The binder covers a surface made largely of loops on a DUF2141 domain-containing protein from Caulobacteraceae. These loops, together with short helical segments, border a mostly nonpolar patch of β-sheet and present a mixture of hydrophobic side chains, arginines and exposed backbone. The binder is a minibinder of 94 residues.

Target sequence: MLKTLSLAVAMTLSATGAAAAELTLEFPEVGGGGQVSIAVFDNGEGWLRRTRPVWAETRAVGAGPIRVTRDLPPGAYAVMAYHDRNANGRLDTLPVGLPTEAYGFSNNSRGLFGPPAWRQAAFQLTGSGARQLIRLR

Starting binder sequence: MIVLERKGKRLVLIDRGDKIELWEINIEDPGEWPYIMRFDKSKPLQKRAGETLWKLMKEGKIEKAFELVEKLKEIEFKEEDPEEKVEEVLKLFE

Backbone model:
Amino acid sequence: MLKTLSLAVAMTLSATGAAAAELTLEFPEVGGGGQVSIAVFDNGEGWLRRTRPVWAETRAVGAGPIRVTRDLPPGAYAVMAYHDRNANGRLDTLPVGLPTEAYGFSNNSRGLFGPPAWRQAAFQLTGSGARQLIRLR
Amino acid sequence: MIVLERKGKRLVLIDRGDKIELWEINIEDPGEWPYIMRFDKSKPLQKRAGETLWKLMKEGKIEKAFELVEKLKEIEFKEEDPEEKVEEVLKLFE
Repeated sequence: MLKTLSLAVAMTLSATGAAAAELTLEFPEVGGGGQVSIAVFDNGEGWLRRTRPVWAETRAVGAGPIRVTRDLPPGAYAVMAYHDRNANGRLDTLPVGLPTEAYGFSNNSRGLFGPPAWRQAAFQLTGSGARQLIRLR
Repeated sequence: MIVLERKGKRLVLIDRGDKIELWEINIEDPGEWPYIMRFDKSKPLQKRAGETLWKLMKEGKIEKAFELVEKLKEIEFKEEDPEEKVEEVLKLFE
């Protein structure tokens, strides 16, 4: 009597049980070389402190717009991005005499002086996905 | 350009001509993005805020400069209509 053990049960435990939705970010007309740094947050505290993004990415600036895509669970998100023209990877280094670093936020929102509040920048990623066209200025 | 440091934070204030620009940098956590404010000189309230901060930093009033920055950040994150609150705060530092 030989009993064949089936391993099919283990395959049903894949980590993709939660729905995922496609988030697309587009940054038109960047130009000027360097790179764009992108951070996506899923909560207001992370947004306020600018820490622990759920998705962070850097893209070199080429001839055309930058388009990045990520599958994420449905929920609320907000995006910030900036154009690092000298590609030093650090915002704390300020080139004297150079143009102001361009930055942008989801919903093309802005605060009075600085980054917008979470409620202004946040958008819903539903099962049908979301797109955010963000101008860096 | 004016630079002040206190308790692991650095303020850098730059006059860009058409705006005054502030960077607050957490020098103890390089992974944290700077907080950036831009005070548009064509907007009376923004110009007033930028000039108030400039005066505090130029005079070396480090604690008051950081206090003003924190109050402006709190207004921006908490208020739906921040302009009246900004005016109230600026009177405390003028």

At the outset, binder Trp33 lies on the sheet patch around target Ala39, Met80 and Tyr82, while the binder's fourth strand and three helices gather around the target loop bearing Leu112 and Phe113. All structures here are computed, and every change in binding is a prediction rather than a measurement. Each variant is built on and compared with the parent, the best design up to that point.

The first variant is Arg16Lys+Trp23Phe. Binder Arg16, in a loop, hydrogen-bonds to the backbone of target Leu98 and rests on Thr100, while Trp23, in the binder's third strand, grazes target Leu91. The variant scores about level with the parent, which is retained. The lysine touches target Pro99 instead, and the phenylalanine finds no lasting contact. A new hydrogen bond from binder Arg38 to the backbone of target Arg137 may offset the losses.

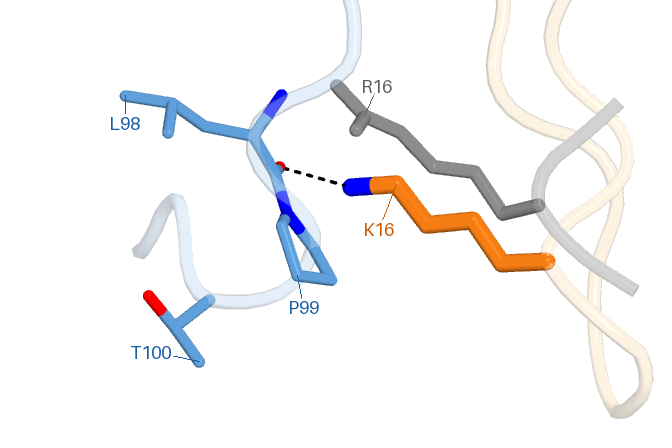
Arg16Lys near target Leu98, Pro99 and Thr100, with the old side chain in gray, the new one in orange and target residues in blue. These views use one predicted model apiece and draw its polar contacts as dashes; only those that persist from model to model count as bonds in the text.

Lys73Met+Glu76Leu alters the binder's second helix. The lysine has no steady partner, whereas the glutamate lies along target Gly111, Leu112 and Phe113, hydrogen-bonding to that loop's backbone. This pair scores above the parent and is carried forward. Leu76 gives up the hydrogen bonds but stays against target Leu112 and Phe113, and the methionine brushes target Arg50. Binder Leu72 also gains contact with target Phe113. Leucine plausibly suits this nonpolar site because it avoids stripping water from a charge, though either substitution could contribute.

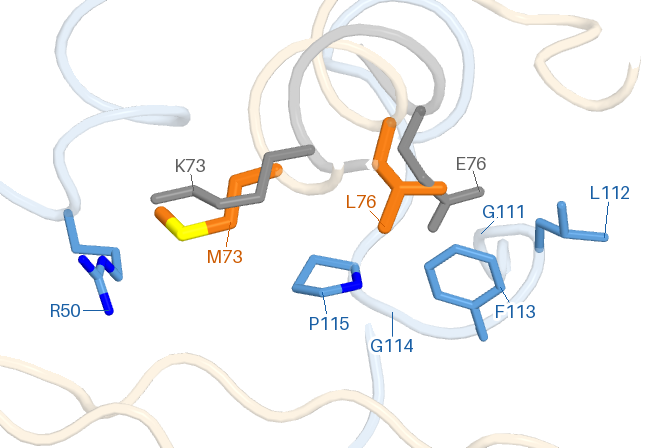
Glu76Leu and Lys73Met with target Arg50 and the loop from Gly111 to Pro115.

Arg16Phe+Glu80Arg replaces a loop arginine hydrogen-bonded to target Leu98 and Thr100, and a loop glutamate just within reach of target Arg119 and Gln120. It scores below the parent. The phenylalanine meets target Pro99 without those hydrogen bonds, and binder Arg80 has no stable contact. Lost polar bonding and a positive charge near target Arg119 are both possible costs.

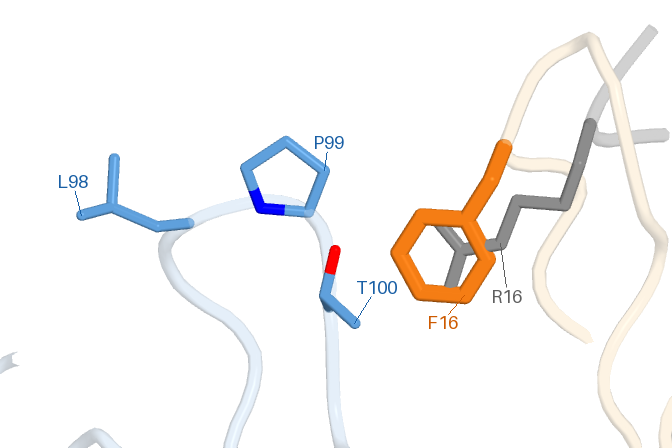
Arg16Phe beside target Leu98, Pro99 and Thr100.

In Pro34Glu+Ala49Leu, the loop proline rests on target Leu91, while the alanine, in the first helix, no longer touches the target consistently. The variant scores far below the parent. No reliable bound arrangement emerges, so new contacts cannot be read. Removing proline may loosen the loop, or the larger leucine may crowd the binder's fold.

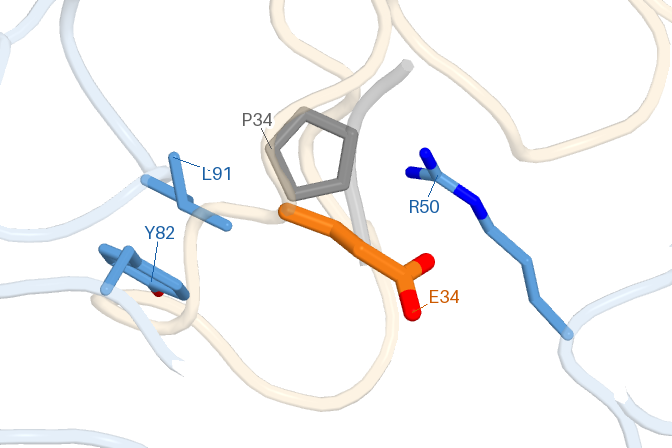
The site of Pro34Glu, with target Arg50, Tyr82 and Leu91.

Trp33Phe+Phe39Trp exchanges ring sizes. Binder Trp33 spans the sheet patch and target Arg50, and Phe39, in the binder's fourth strand, meets target Phe113. The result scores below the parent. Both new rings keep the same partners, so their contacts explain little. Binder Gln46 does lose its hydrogen bond to the backbone of target Leu112, perhaps reflecting the added bulk near that loop.

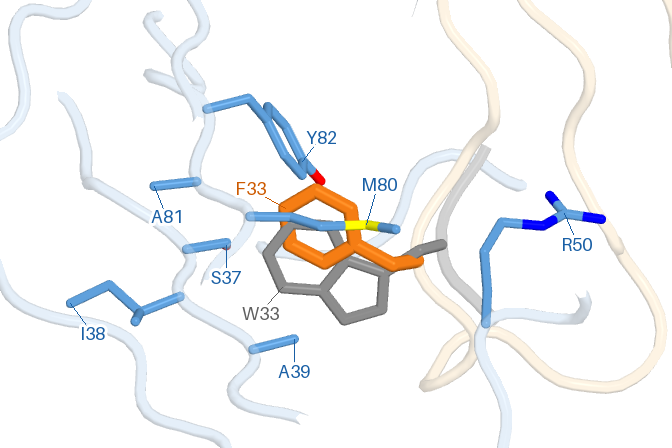
Trp33Phe among target Ser37, Ala39, Arg50, Met80 and Tyr82.

Leu76Tyr+Phe77Asp changes neighbors in the second helix, where the leucine contacts target Leu112 and Phe113 and the phenylalanine covers target Gly44, Trp47 and Leu48. This variant scores below the parent. Tyrosine restores hydrogen bonds to the target loop's backbone, but aspartate reaches only target Leu48. A short, charged side chain is probably a poor replacement for a ring on this nonpolar helix face.

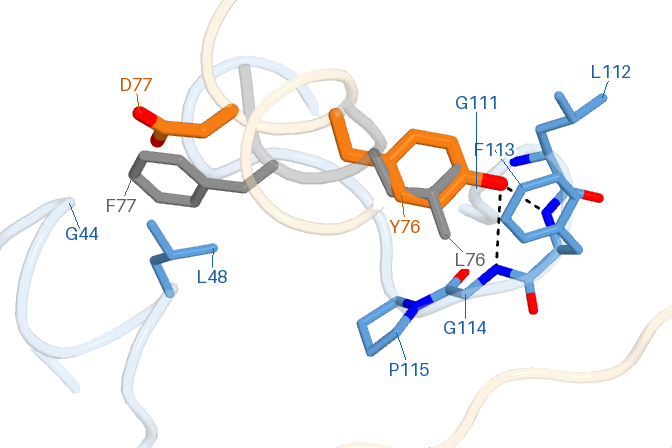
Leu76Tyr and Phe77Asp with target Gly44, Leu48, Leu112 and Phe113.

Ile27Val+Leu76Phe trims a loop isoleucine that skims target Asp92 and enlarges the leucine beside target Leu112 and Phe113. The pair scores below the parent. Valine falls out of contact, while phenylalanine extends to target Gly114 and binder Phe77 loses target Trp47. The larger ring may gain its contact at its neighbor's expense, although the valine could share the cost.

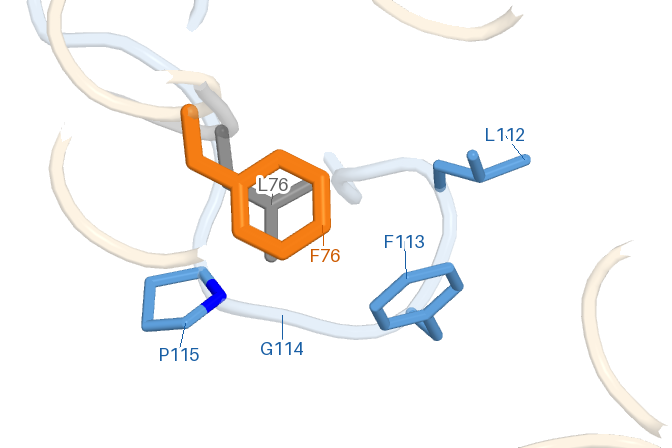
Leu76Phe against the target loop from Leu112 to Pro115.

Trp33Glu+Phe77Ile removes both the tryptophan on the sheet patch and the phenylalanine on target Gly44, Trp47 and Leu48. It scores below the parent. The glutamate bonds to target Arg50 through its backbone, but its packing shrinks to target Ala39 and Met80, and isoleucine keeps only target Leu48. A carboxylate on a nonpolar patch and reduced coverage of the helix are both likely penalties.

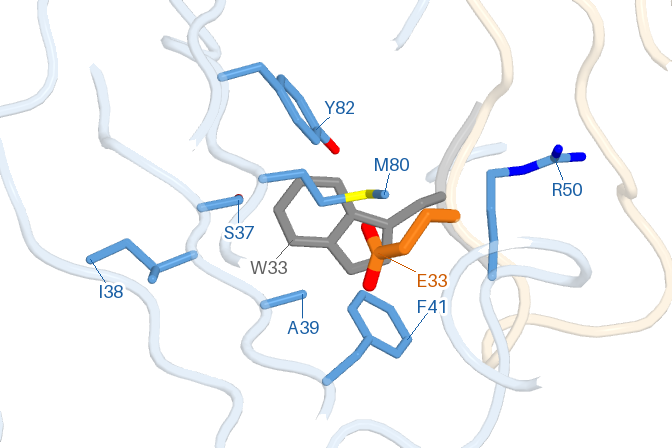
Trp33Glu with target Ala39, Phe41, Arg50, Met80 and Tyr82.

Met37Ala+Glu79Leu changes a fourth-strand methionine touching target Phe113 and a loop glutamate with no regular partner. Variant and parent score about the same, and the parent stays. Alanine still reaches target Phe113, and leucine grazes target Ala117. In this pairing, the full length of methionine seems dispensable.

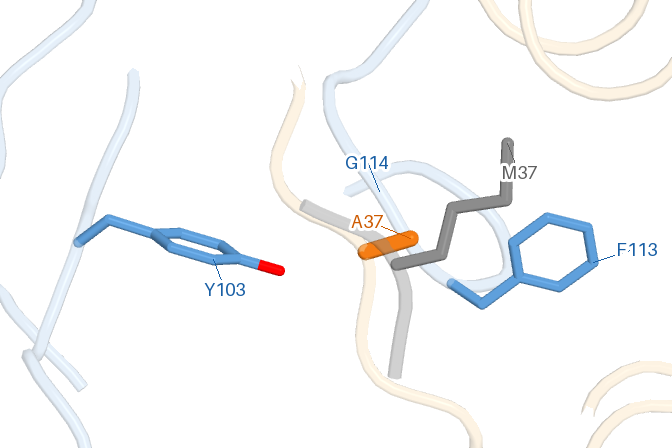
Met37Ala near target Tyr103, Phe113 and Gly114.

In Leu72Met+Glu83Leu, the second-helix leucine lies against target Phe113 and the third-helix glutamate against target Leu112. The combination scores far below the parent. Methionine disengages from the target, whereas binder Leu83 keeps the glutamate's contact. Binder Arg10 also loses a hydrogen bond to the backbone of target Asp92. A looser enclosure of target Phe113 may be responsible, but the lost charge could matter too.

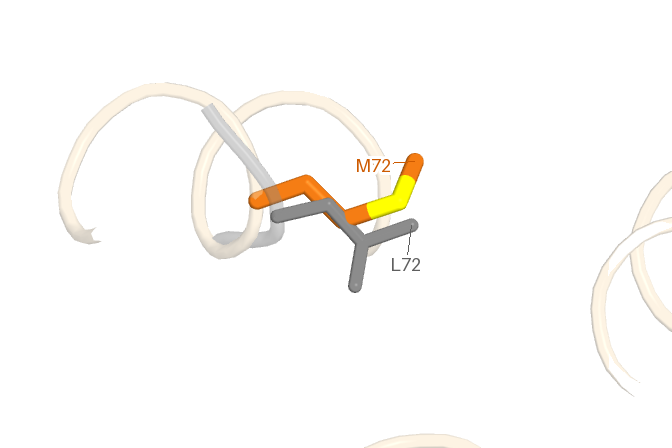
Leu72Met, with the old binder laid onto the new pose and no target residue near enough to draw.

Ile27Leu+Glu32Gln changes loop residues with only glancing contacts, the isoleucine to target Asp92 and the glutamate to target Arg49 and Arg50. Scoring above the parent, this variant takes its place. Leucine now packs against target Asp92, and glutamine hydrogen-bonds to the backbone of target Leu91 and Asp92. An amide can donate hydrogen bonds where a carboxylate cannot, and its neutrality may ease the approach to the aspartate. The leucine's different branching may also help.

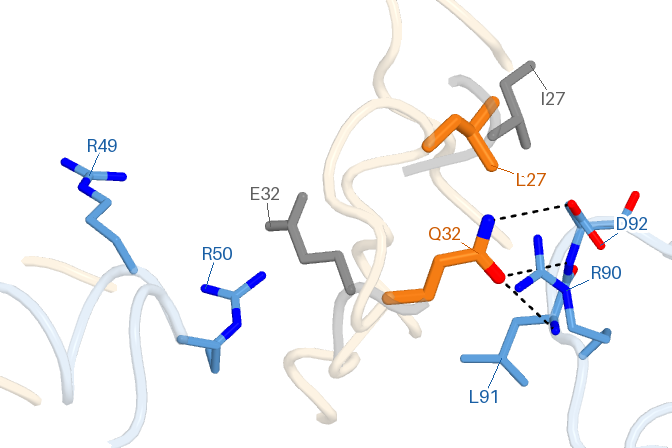
Glu32Gln and Ile27Leu with target Arg49, Arg50, Leu91 and Asp92.

Leu76Phe+Glu83Lys replaces the leucine that now touches target Leu112, Phe113 and Gly114, and reverses the charge of the glutamate beside target Leu112. It scores far below the parent. Both positions keep their partners, while binder Glu70 loses a salt bridge with target Arg49. Local contacts do not explain so large a fall, though the ring's bulk or the charge reversal may shift the binder's seating.

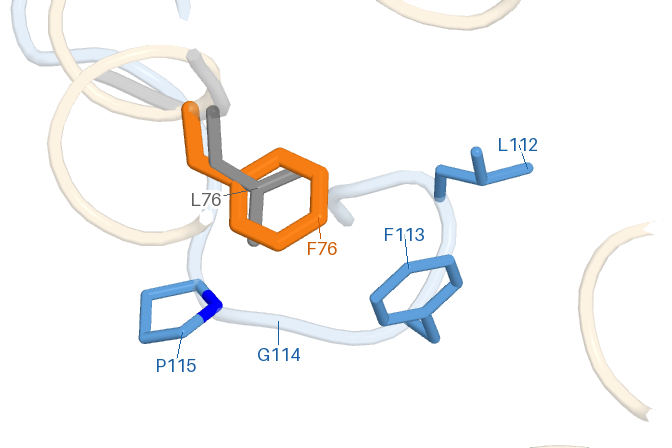
Leu76Phe with target Leu112, Phe113, Gly114 and Pro115.

In Ile36Val+Gln46Tyr, the fourth-strand isoleucine bridges target Tyr82 and Tyr103, and the first-helix glutamine bonds to the backbone of target Leu112 while touching Phe113. The variant scores far below the parent. Valine no longer reaches target Tyr82, and the new tyrosine lies on the loop without the hydrogen bond. Binder Arg16 and Glu80 lose polar links as well. Both reach and hydrogen-bond geometry appear to suffer.

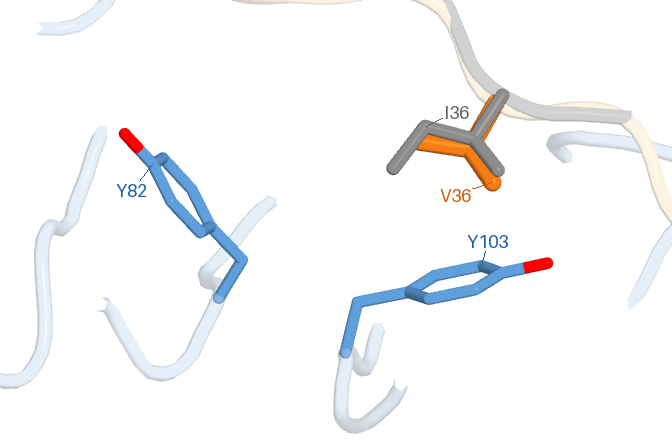
Ile36Val beside target Tyr82 and Tyr103.

Glu74Ala+Glu80Val removes two acids. Binder Glu74, in the second helix, lightly touches target Arg49, and binder Glu80 forms a salt bridge with target Arg119 and contacts Gln120. This pair scores far below the parent. Alanine loses touch, valine merely skims target Arg119, and the salt bridges from binder Glu24 to target Arg50 and from binder Glu70 to target Arg49 disappear. Poorer charge complementarity with the arginines is a likely cause.

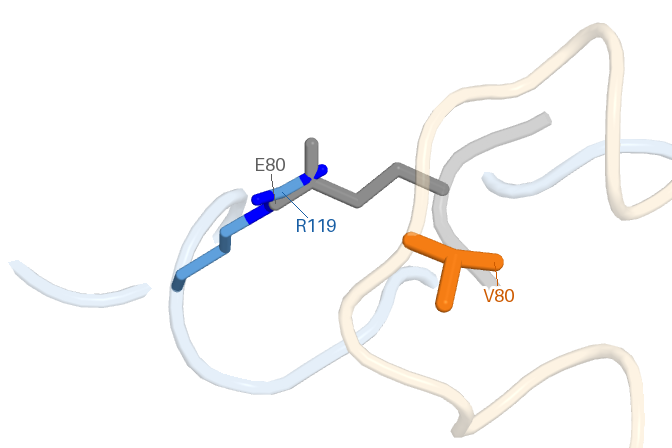
Glu80Val near target Arg119, with the old binder laid onto the new pose.

Lys9Gln+Phe77Lys changes a second-strand lysine near the similarly charged target Arg49, along with the phenylalanine on target Gly44, Trp47 and Leu48. The result scores below the parent. Glutamine makes no persistent contact, and the new lysine retains only target Leu48, as aspartate and isoleucine did. Any relief of repulsion is apparently outweighed by losing the ring's broad coverage.

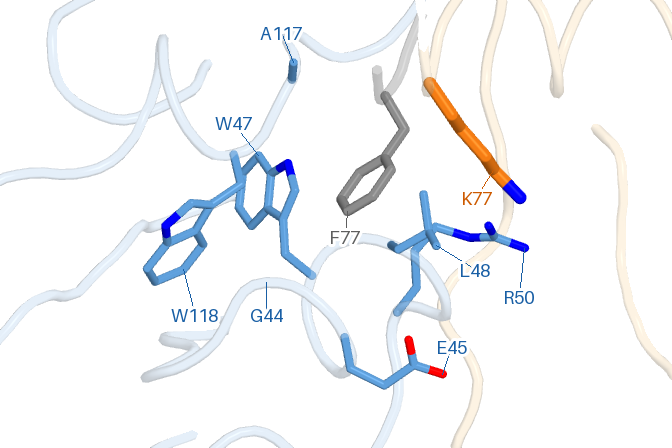
Phe77Lys with target Gly44, Trp47, Leu48, Arg50 and Trp118.

Glu24Arg+Trp33Leu replaces a third-strand glutamate salt-bridged to target Arg50 and the tryptophan spread over the sheet patch. The variant scores above the parent and becomes the new one. Leucine touches just Ala39, Met80 and Tyr82 of the target, and the new arginine sits near target Arg49, a like charge. These contacts alone do not explain the gain. Binder Gln32 now bonds to the backbone of target Arg50, so a compact leucine may let the loop resettle while still covering the patch's center.

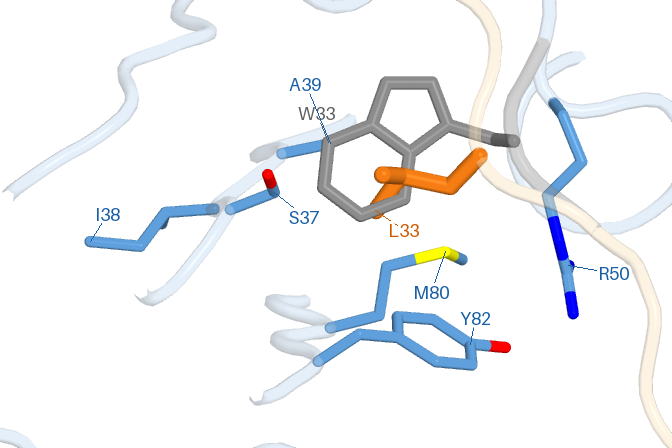
Trp33Leu among target Ser37, Ala39, Arg50, Met80 and Tyr82.

Met37Gln+Glu79Met alters the methionine on target Phe113 and a glutamate at the fringe of target Arg119. It scores far below the parent. Glutamine still meets target Phe113, the new methionine brushes target Ala117, and binder Arg16 loses its hydrogen bond to target Leu98. Since alanine and leucine were tolerated at these positions in an earlier parent, a polar amide against the ring is the likelier cost.

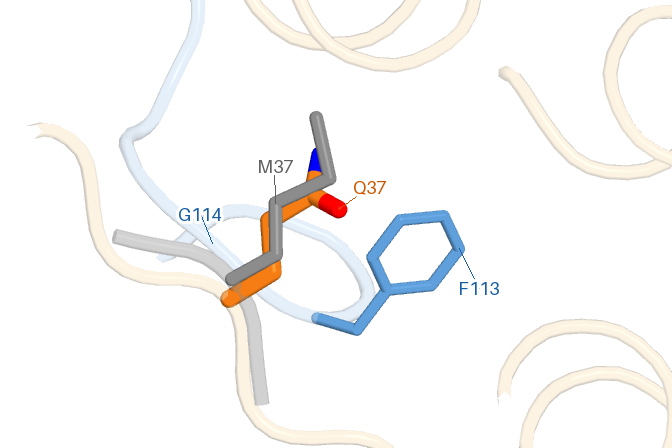
Met37Gln beside target Phe113 and Gly114.

Gln32Glu+Leu33Phe changes the glutamine bonded to the backbone of target Arg50 and the leucine on target Ala39, Met80 and Tyr82. The pair scores below the parent. Glutamate stays against the arginine but loses the hydrogen bond, while phenylalanine spreads onto target Ser37, Ile38 and Ala81 as well. The wider coverage may fail to repay the lost bond, or the ring may itself fit less well.

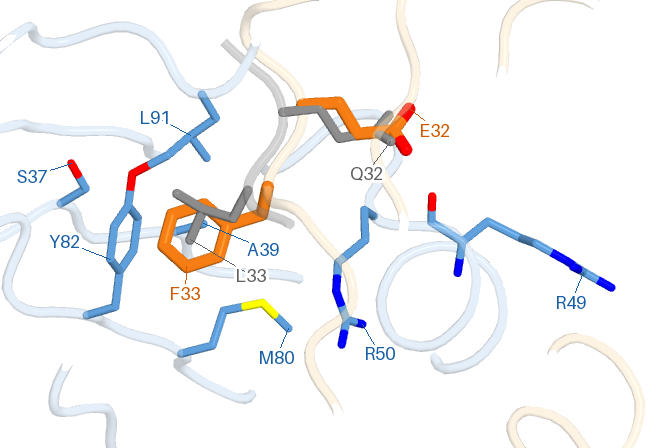
Leu33Phe and Gln32Glu with target Ser37, Ala39, Arg50, Met80 and Tyr82.

The best design overall is the parent established by Glu24Arg+Trp33Leu, which also carries Lys73Met+Glu76Leu and Ile27Leu+Glu32Gln. It scores far above the starting binder, and its interface is predicted with confidence.

Final binder sequence: MIVLERKGKRLVLIDRGDKIELWRINLEDPGQLPYIMRFDKSKPLQKRAGETLWKLMKEGKIEKAFELVEKLMEILFKEEDPEEKVEEVLKLFE

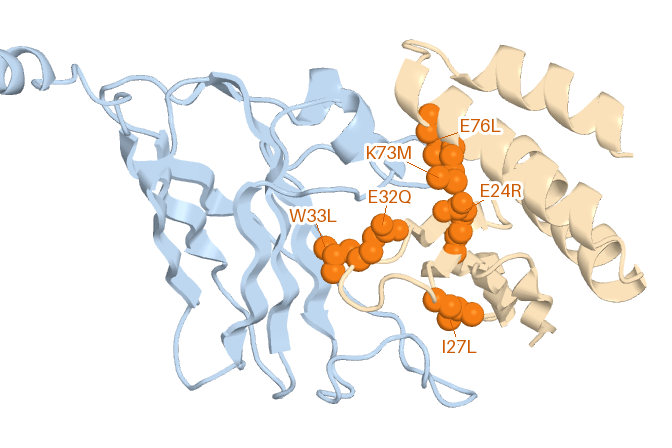
The final complex, with the target in pale blue, the binder in pale orange and side chains that differ from the start as orange spheres.

The predictions favor a binder that surrounds target Leu112 and Phe113 with nonpolar side chains, here Met37, Phe39, Leu72, Leu76 and Val86, while binder Arg38 and Gln46 hydrogen-bond to that loop's backbone. On the sheet patch they favor leucine at binder position 33, flanked by Gln32 and Pro34, with Ile36 long enough to span target Tyr82 and Tyr103. Binder Leu27 adds packing against target Asp92, and binder Phe77 supplies a broad ring for the helix around target Trp47. Acids at binder positions 70, 74 and 80 complement target Arg49 and Arg119.

Because substitutions come in pairs, preferences at single positions remain inferences. Within that limit, the predictions disfavor aromatic bulk at binder position 76, phenylalanine or glutamate at 33, a polar amide at 37, and the loss of Pro34, Ile36, Gln46, Leu72, Phe77, Glu80 or Glu83. They tend to reward a side chain matched to its site in shape and polarity over one that simply touches more of the target.